# Nanobody edits at a charged and aromatic site on a TOBE domain protein

The site on this target, a TOBE domain-containing protein from Burkholderia, posed a problem of mixed chemistry. Acidic and basic side chains lay close together among aromatic rings, on a surface made of strands and loops. A binder had to accommodate both kinds of charge while covering the nonpolar patches.

Target sequence: LAEFIGSTNLFEGRVVEDEPDHIFVESDDLEARMYVSHGVTGPLGMPVGISVRPERVHVSREKPGTKHNWARGVVTDIAYMGSYSLYHVRLPSGKTVVSNLSSSHLMNDNAPAWNDDVFVSWSPASGVVLTQ

Starting nanobody (VHH): EVQLVESGGGLVQPGGSLRLSCVGSGRTSHISEMGWYRQAPGQEPEFLARIGRRGTTEYADSVKGRFTISRDLAKSTVYLQMDYLKPEDTAVYYCNAEIIMSDPDAWGQGTQVTVSS

The two are predicted to dock like this:
Amino acid sequence: LAEFIGSTNLFEGRVVEDEPDHIFVESDDLEARMYVSHGVTGPLGMPVGISVRPERVHVSREKPGTKHNWARGVVTDIAYMGSYSLYHVRLPSGKTVVSNLSSSHLMNDNAPAWNDDVFVSWSPASGVVLTQ
Amino acid sequence: EVQLVESGGGLVQPGGSLRLSCVGSGRTSHISEMGWYRQAPGQEPEFLARIGRRGTTEYADSVKGRFTISRDLAKSTVYLQMDYLKPEDTAVYYCNAEIIMSDPDAWGQGTQVTVSS
């Protein structure tokens, strides 16, 4: 089994809305429906996975602006990797979301610390739809 | 568009209870979170409570233990049960809904709560 730690965040769910410019996916991992700017071929209710790479996930103590998917969580681990840090954020569901935060963000003094309450966020285009 | 309508405000004596309701209509499938805020004259709006689609709640410290937020997803309705009311709870109470990928949030018109003997 290939190690998926740090390679992607996988949200399993079902398609609950399918419009020309987006889909909504409901996942037990998230409080809100996920907005994905990529369509699928298949009926409403079909199971899907949504893959979001750690480098596409942002972590901040401040709520993201509009046009982002987001979830609240708590920083449970930070692994230093040299040019970036891997942040682990636990959501209320128990899901852990992983984010790459570059060293330039770490020098900003606003970088989240262990045990902080934070938001994880990603754009509609960052979700890759996986069917089957 | 999402429209929100609050009800249940009124005059109550200190120590009393009120239950506020907020009914959403329109594109309610786009709502991510719903919550309650209040604003007394000359003050900034104060966050009170919020509830997510799966029922996760958060409360401001000022009301924790006295206020309870709940919801009925089928009716697109959120409630705020307010117990042990104090004169300092006097304010206009607003329902708020965060709308997925939209700016700004949806807000109700507000309902007055007055706690006075």

All structures and effects on binding described here were computed, and none was measured in an experiment. Residues are numbered sequentially along each chain, not by an antibody scheme.

In the starting design, the binder's CDR2 loop faced the target's acidic Glu26, Asp28 and Glu31. CDR3 lay against target Phe24, Tyr35 and Trp70, while CDR1 reached target Glu17, Arg33 and Arg72. Each mutant was made from the current lead, initially the starting design, and compared with it.

## 1. R53Q

The CDR2 edit R53Q left predicted binding about the same and was not kept. Binder Arg53 had formed a salt bridge with target Glu26, but also sat against the like-charged target Arg33. Glutamine gave up these contacts and made backbone hydrogen bonds with target Glu31. The lost attraction may have been offset by reduced repulsion and the new bonds.

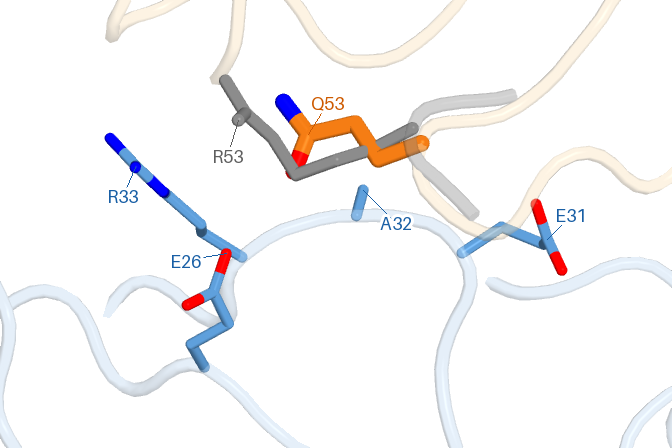
R53Q beside target Glu26, Glu31 and Arg33, with the old side chain gray, the new one orange and target residues blue. The close-ups each come from a single predicted structure, whose polar contacts are dashed; the text goes by what most predictions agree on, which may be fewer bonds.

## 2. I100D

With I100D in CDR3, the nanobody was a far better predicted binder and became the current lead. Isoleucine had rested against target Phe24, Arg33 and Tyr35. Aspartate concentrated on Arg33, forming a salt bridge with its side chain and a hydrogen bond to its backbone. A carboxylate probably suited this basic neighbor better than a hydrocarbon did.

Elsewhere, binder Ile99 gained a backbone hydrogen bond to target Trp70, and binder Arg53 bonded to the backbone of target Glu31. Binder His30 lost contact with target Glu17 and Phe24.

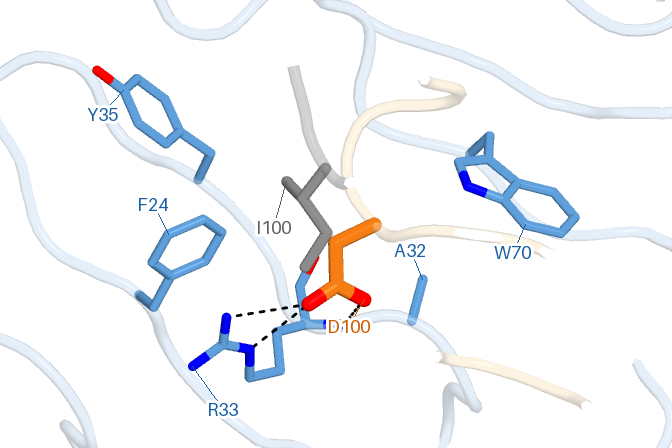
I100D among target Phe24, Arg33, Tyr35 and Trp70.

## 3. S32E

S32E, in CDR1, greatly reduced predicted binding relative to the I100D lead. Binder Ser32 had nestled against target Ala32, whereas the mutant could not be placed reliably on the target. Glutamate may have been too long for this position, although no dependable contacts were available to show it.

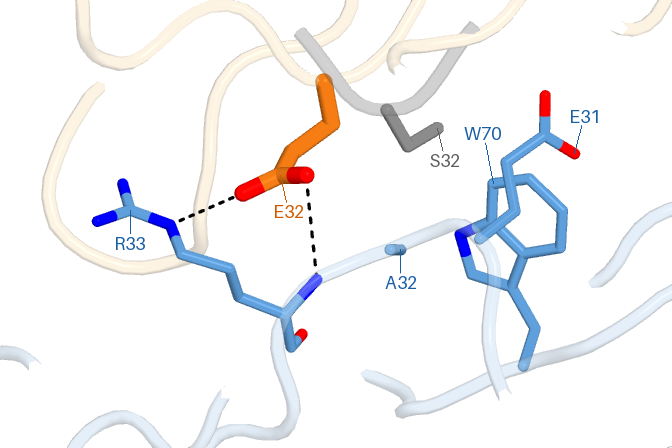
S32E with target Glu31, Ala32, Arg33 and Trp70.

## 4. G52L

The CDR2 mutant G52L was much less likely to bind, by the model, and was dropped. Binder Gly52 had only grazed target Glu31, and with leucine no trustworthy binding arrangement emerged. The loop may have needed the space or backbone freedom that glycine allows.

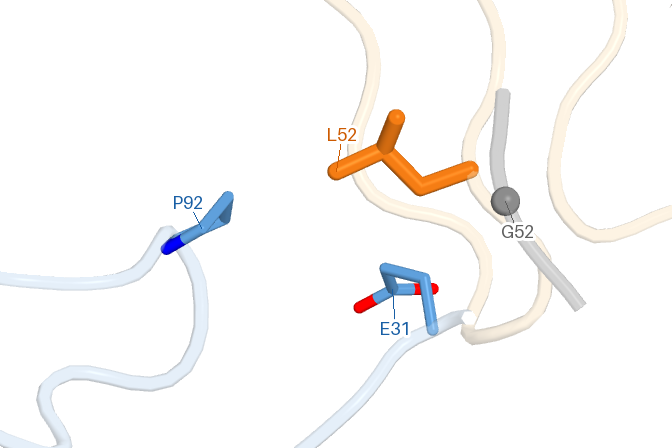
G52L near target Glu31 and Pro92.

## 5. S102T

S102T in CDR3 gave a far poorer predicted binder. Serine had contacted target Pro64 and Trp70, hydrogen bonded to the Pro64 backbone, and paired its own backbone with that of target His68. Threonine held no consistent contact, and the salt bridge from binder Asp100 to target Arg33 also disappeared. Because threonine retains a hydroxyl, its extra methyl group plausibly disturbed a close fit.

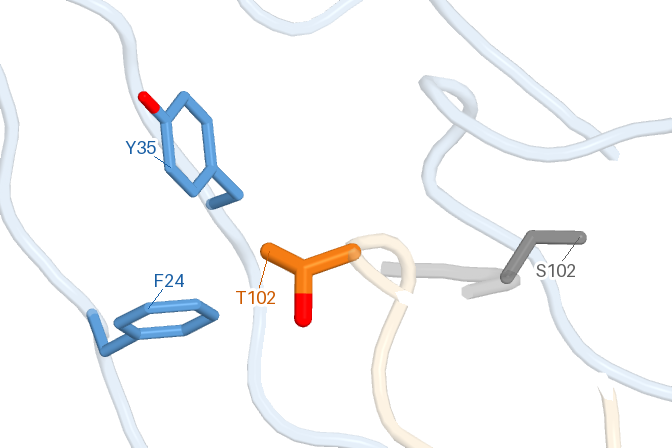
S102T with target Phe24 and Tyr35, the old binder superimposed on the new pose.

## 6. S32G

Predicted binding fell sharply with S32G. Glycine lost the serine's packing against target Ala32 and merely brushed target Glu31, while binder Ile99 lost its backbone bond to target Trp70. Since both removing and enlarging the side chain were costly, serine seemed to offer a useful contact at a suitable size.

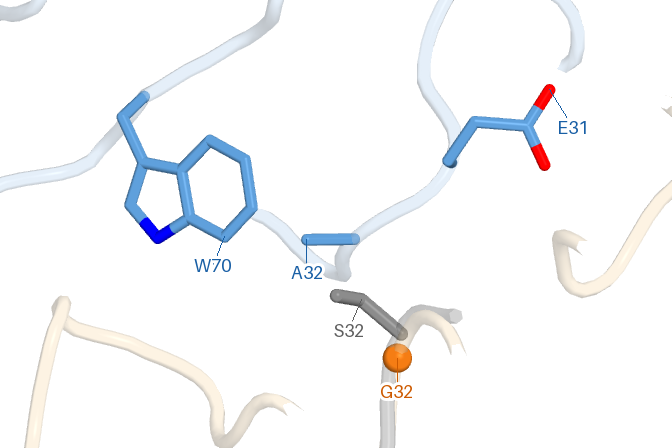
S32G alongside target Glu31, Ala32 and Trp70.

## 7. S102D

The S102D mutant was a much poorer predicted binder than the current lead. Aspartate maintained none of the serine's contacts with target Pro64, His68 and Trp70. Backbone bonds from binder Ile99 to target Trp70 and from binder Met101 to target His68 were lost too. As with threonine, a larger side chain apparently unseated this stretch of CDR3.

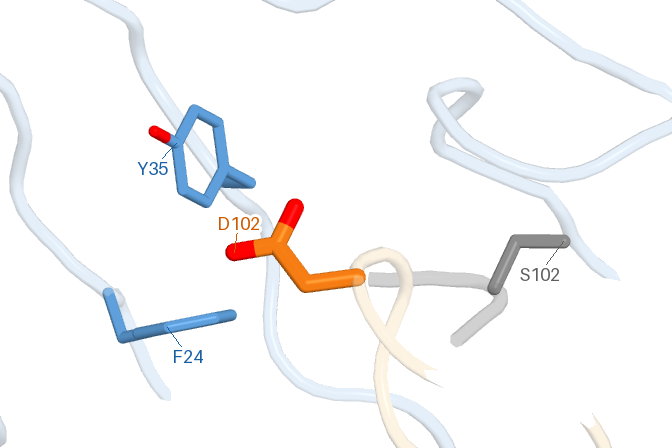
S102D with target Phe24 and Tyr35, the old binder overlaid on the new pose.

## 8. R50P

R50P, in CDR2, made binding far less likely by the model. Binder Arg50 had lain against target Arg72 despite their shared positive charge. Proline removed that pairing, but no reliable complex was obtained. Its ring restricts the backbone and leaves no amide hydrogen, so it may have distorted the base of the loop.

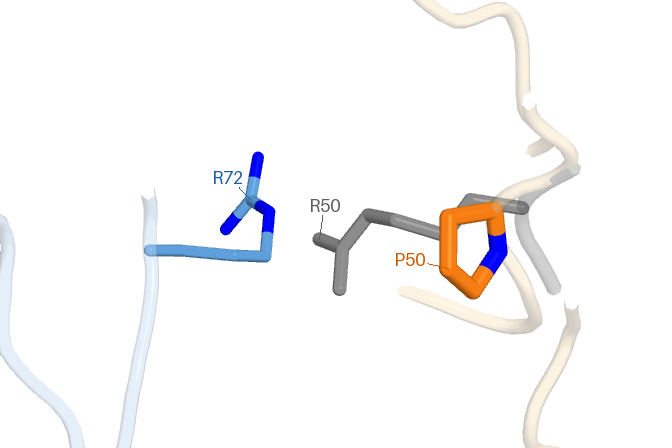
R50P near target Arg72, with the mutant superimposed on the earlier design's pose.

## 9. S32R

After the S32R edit, predicted binding was greatly reduced. The serine's contact with target Ala32 gave way to a complex too uncertain to interpret. Long side chains of either charge had now fared badly, as had glycine, suggesting that fit mattered more here than charge.

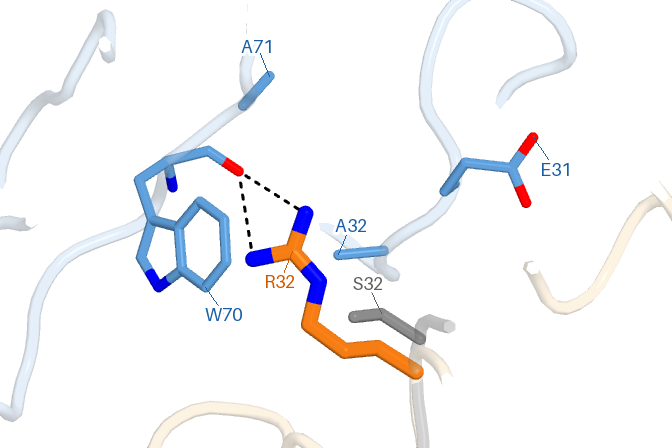
S32R beside target Glu31, Ala32, Trp70 and Ala71.

## 10. G52S

G52S produced a far poorer predicted binder. Where glycine had hardly met target Glu31, serine packed against it and formed a hydrogen bond. However, binder Arg53 and Arg54 lost their backbone bonds to that glutamate, and binder Glu33 no longer leaned on it. The new contact may have displaced a more valuable arrangement.

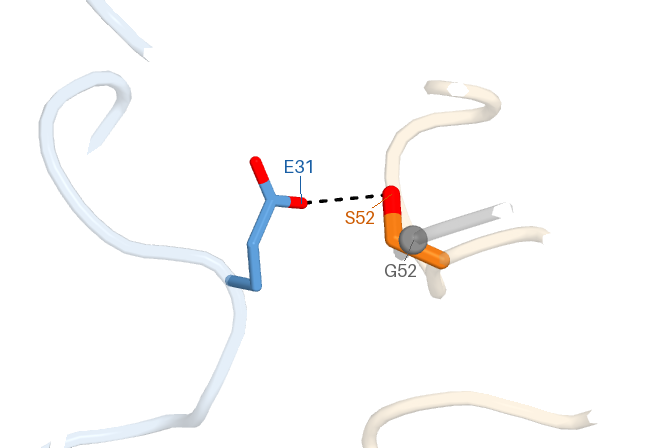
G52S next to target Glu31.

## 11. M101S

By the model, the CDR3 mutant M101S was much less likely to bind. Methionine had spread across target Phe24, Tyr35, Lys67 and His68. Serine preserved the backbone hydrogen bonds with Lys67 and His68 but packed only against Tyr35. The penalty therefore probably came from losing the long nonpolar side chain.

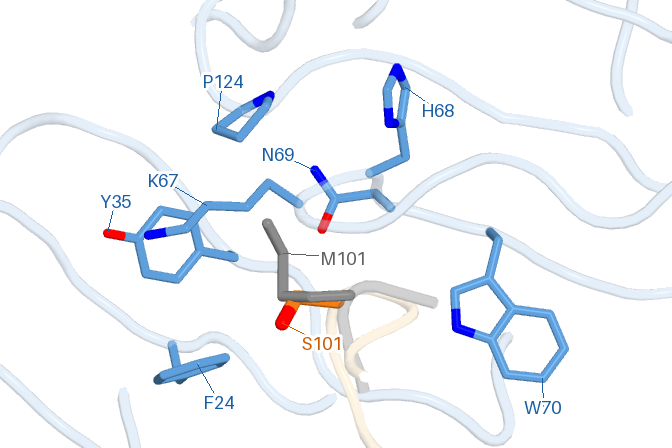
M101S among target Phe24, Tyr35, Lys67, His68 and Pro124.

## 12. G55S

Predicted binding was essentially unchanged by G55S in CDR2, and the edit was not carried forward. Glycine had made only glancing contact with target Glu31, and serine had no lasting target partner. Binder Glu33 came close to the like-charged target Glu31 without evident net cost. Position 55 appeared peripheral enough to accept a small side chain.

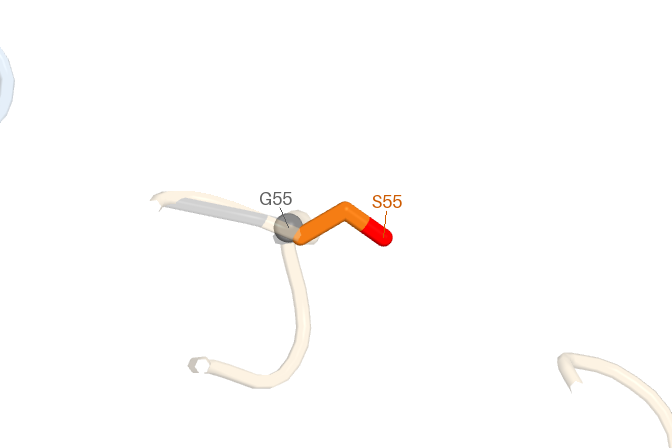
G55S, with no target residue near enough to draw.

## 13. P104G

The CDR3 edit P104G strongly reduced predicted binding. Proline and glycine alike only skimmed target Thr66, so direct contact did not explain the result. Hydrogen bonds were lost from the backbone of binder Ile99 to target Trp70 and from binder Ser102 to the backbone of target Pro64. The rigid proline may have held CDR3 in shape for those bonds.

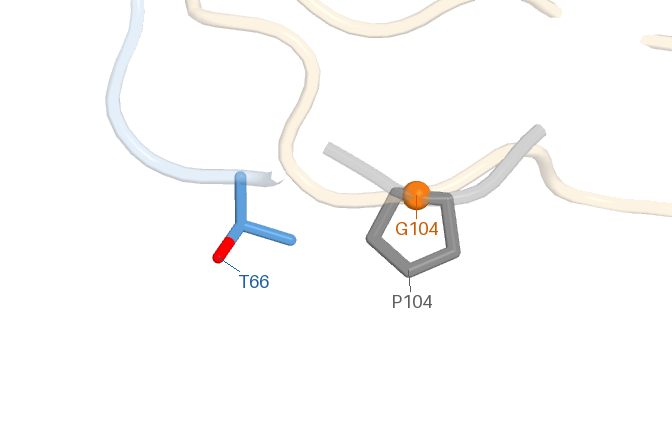
P104G close to target Thr66.

## 14. D100V

D100V yielded a much poorer predicted binder, so Asp100 stayed. Valine lay against target Phe24 but gave up the salt bridge and hydrogen bond with target Arg33. The backbone bond from binder Ile99 to target Trp70 also went. Like the original isoleucine, valine offered nonpolar packing, which seemed a weak substitute for polar bonding to Arg33.

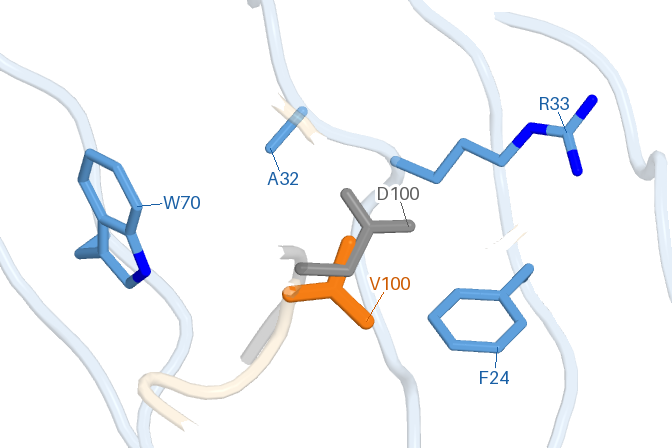
D100V with target Phe24, Ala32, Arg33 and Trp70.

## 15. G52Y

With G52Y, the nanobody was far less likely to bind, by the model. Tyrosine replaced glycine's faint touch on target Glu31 with packing against target Glu31, Arg72 and Pro92. Binder Thr56, however, lost its hydrogen bond to that glutamate, and binder Glu33 lost contact with it. Leucine, serine and tyrosine had all been costly, implying that even a small side chain here disturbed how CDR2 met the target.

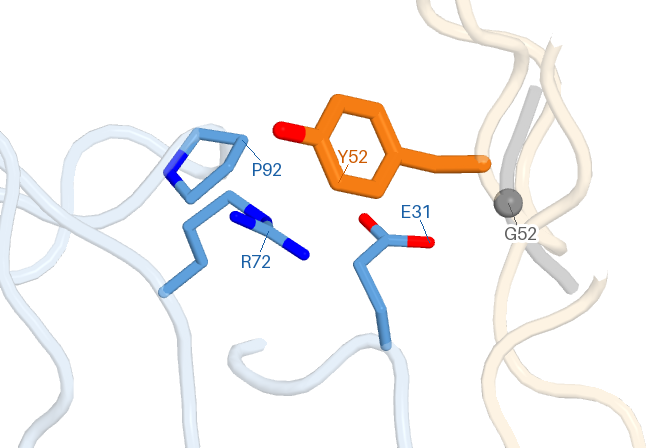
G52Y amid target Glu31, Arg72 and Pro92.

## 16. I99F

I99F in CDR3 improved predicted binding, and this mutant, which also carried I100D, became the current lead. Phenylalanine kept the isoleucine's backbone hydrogen bond to target Trp70 and added no target contact of its own. Binder His30 regained contact with target Phe24 and hydrogen bonded to target Arg33, while binder Ser102 lost its backbone pairing with target His68. The benefit may have been indirect, through a shift in the binder's loops, but the contacts did not establish this.

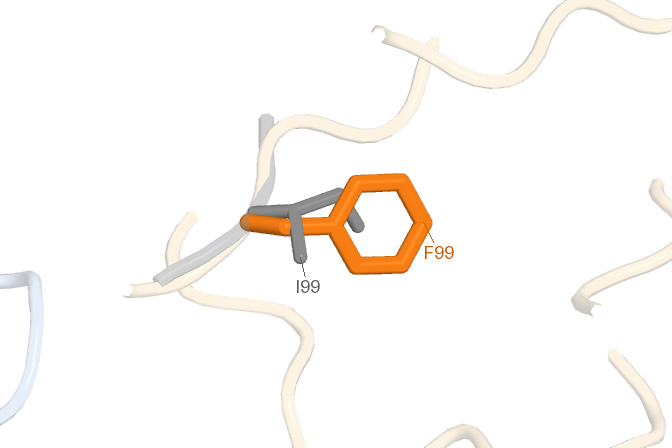
I99F, with no target residue within drawing distance.

## 17. S102E

Against the new lead, S102E was a far poorer predicted binder and was discarded. Glutamate packed more widely than serine, reaching target Lys63, Pro64, His68 and Trp70, and restored backbone pairing with His68. Yet the hydrogen bond to the Pro64 backbone vanished, as did the backbone bonds from binder Met101 to target Lys67 and His68. Together with threonine and aspartate, this suggested that the position needed a small, unbranched hydrogen bond donor.

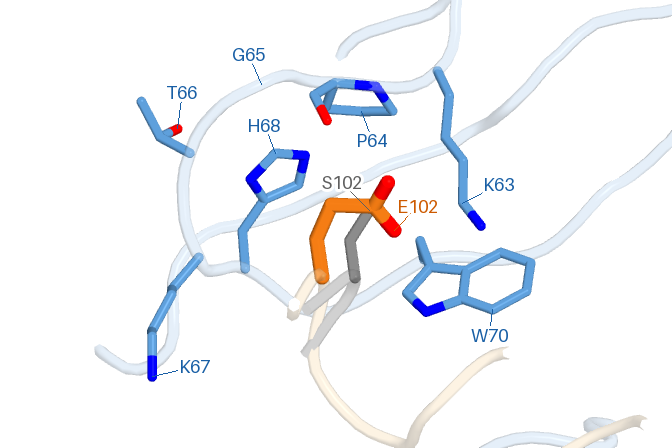
S102E beside the target loop from Lys63 to His68 and target Trp70.

## The best design and what the target favored

The best design was I100D+I99F, a far better predicted binder than the starting nanobody, with a confidently modelled interface.

Final sequence: EVQLVESGGGLVQPGGSLRLSCVGSGRTSHISEMGWYRQAPGQEPEFLARIGRRGTTEYADSVKGRFTISRDLAKSTVYLQMDYLKPEDTAVYYCNAEFDMSDPDAWGQGTQVTVSS

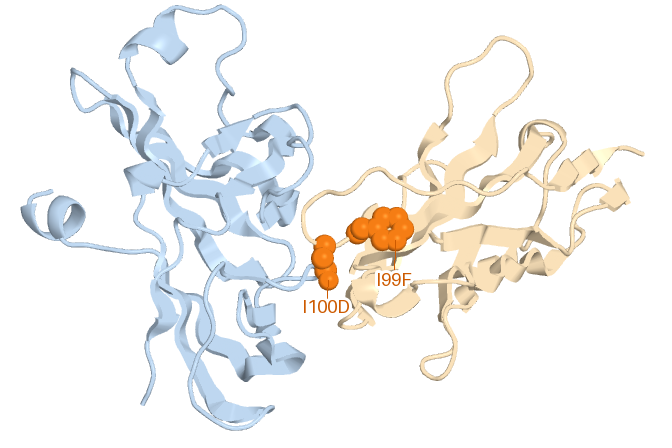
The final complex, with the target pale blue, the binder pale orange and the side chains changed by I100D+I99F as orange spheres.

The predictions favored a CDR3 that matched each part of the site. Binder position 100 was best served by aspartate facing target Arg33, and position 101 by a long nonpolar methionine over target Phe24 and Tyr35. Position 102 called for serine against target Pro64 and Trp70. Phenylalanine at 99 and proline at 104 were also preferred, possibly for their influence on loop shape.

In the other loops, the model favored serine at binder position 32 and glycine at 52, with binder Arg53, Arg54 and Thr56 hydrogen bonding around target Glu31. Salt bridges joined binder Arg54 to target Glu26 and Asp28, binder Glu33 and Glu98 to target Arg72, and binder Glu98 and Asp105 to target Lys63, although no edit tested these binder positions.

The predictions argued against branched hydrocarbons at binder position 100, a short side chain at 101, proline at 50, glycine at 32 or 104, and added bulk at 32, 52 or 102. They gave little reason to add side-chain contacts at the expense of existing hydrogen bonds.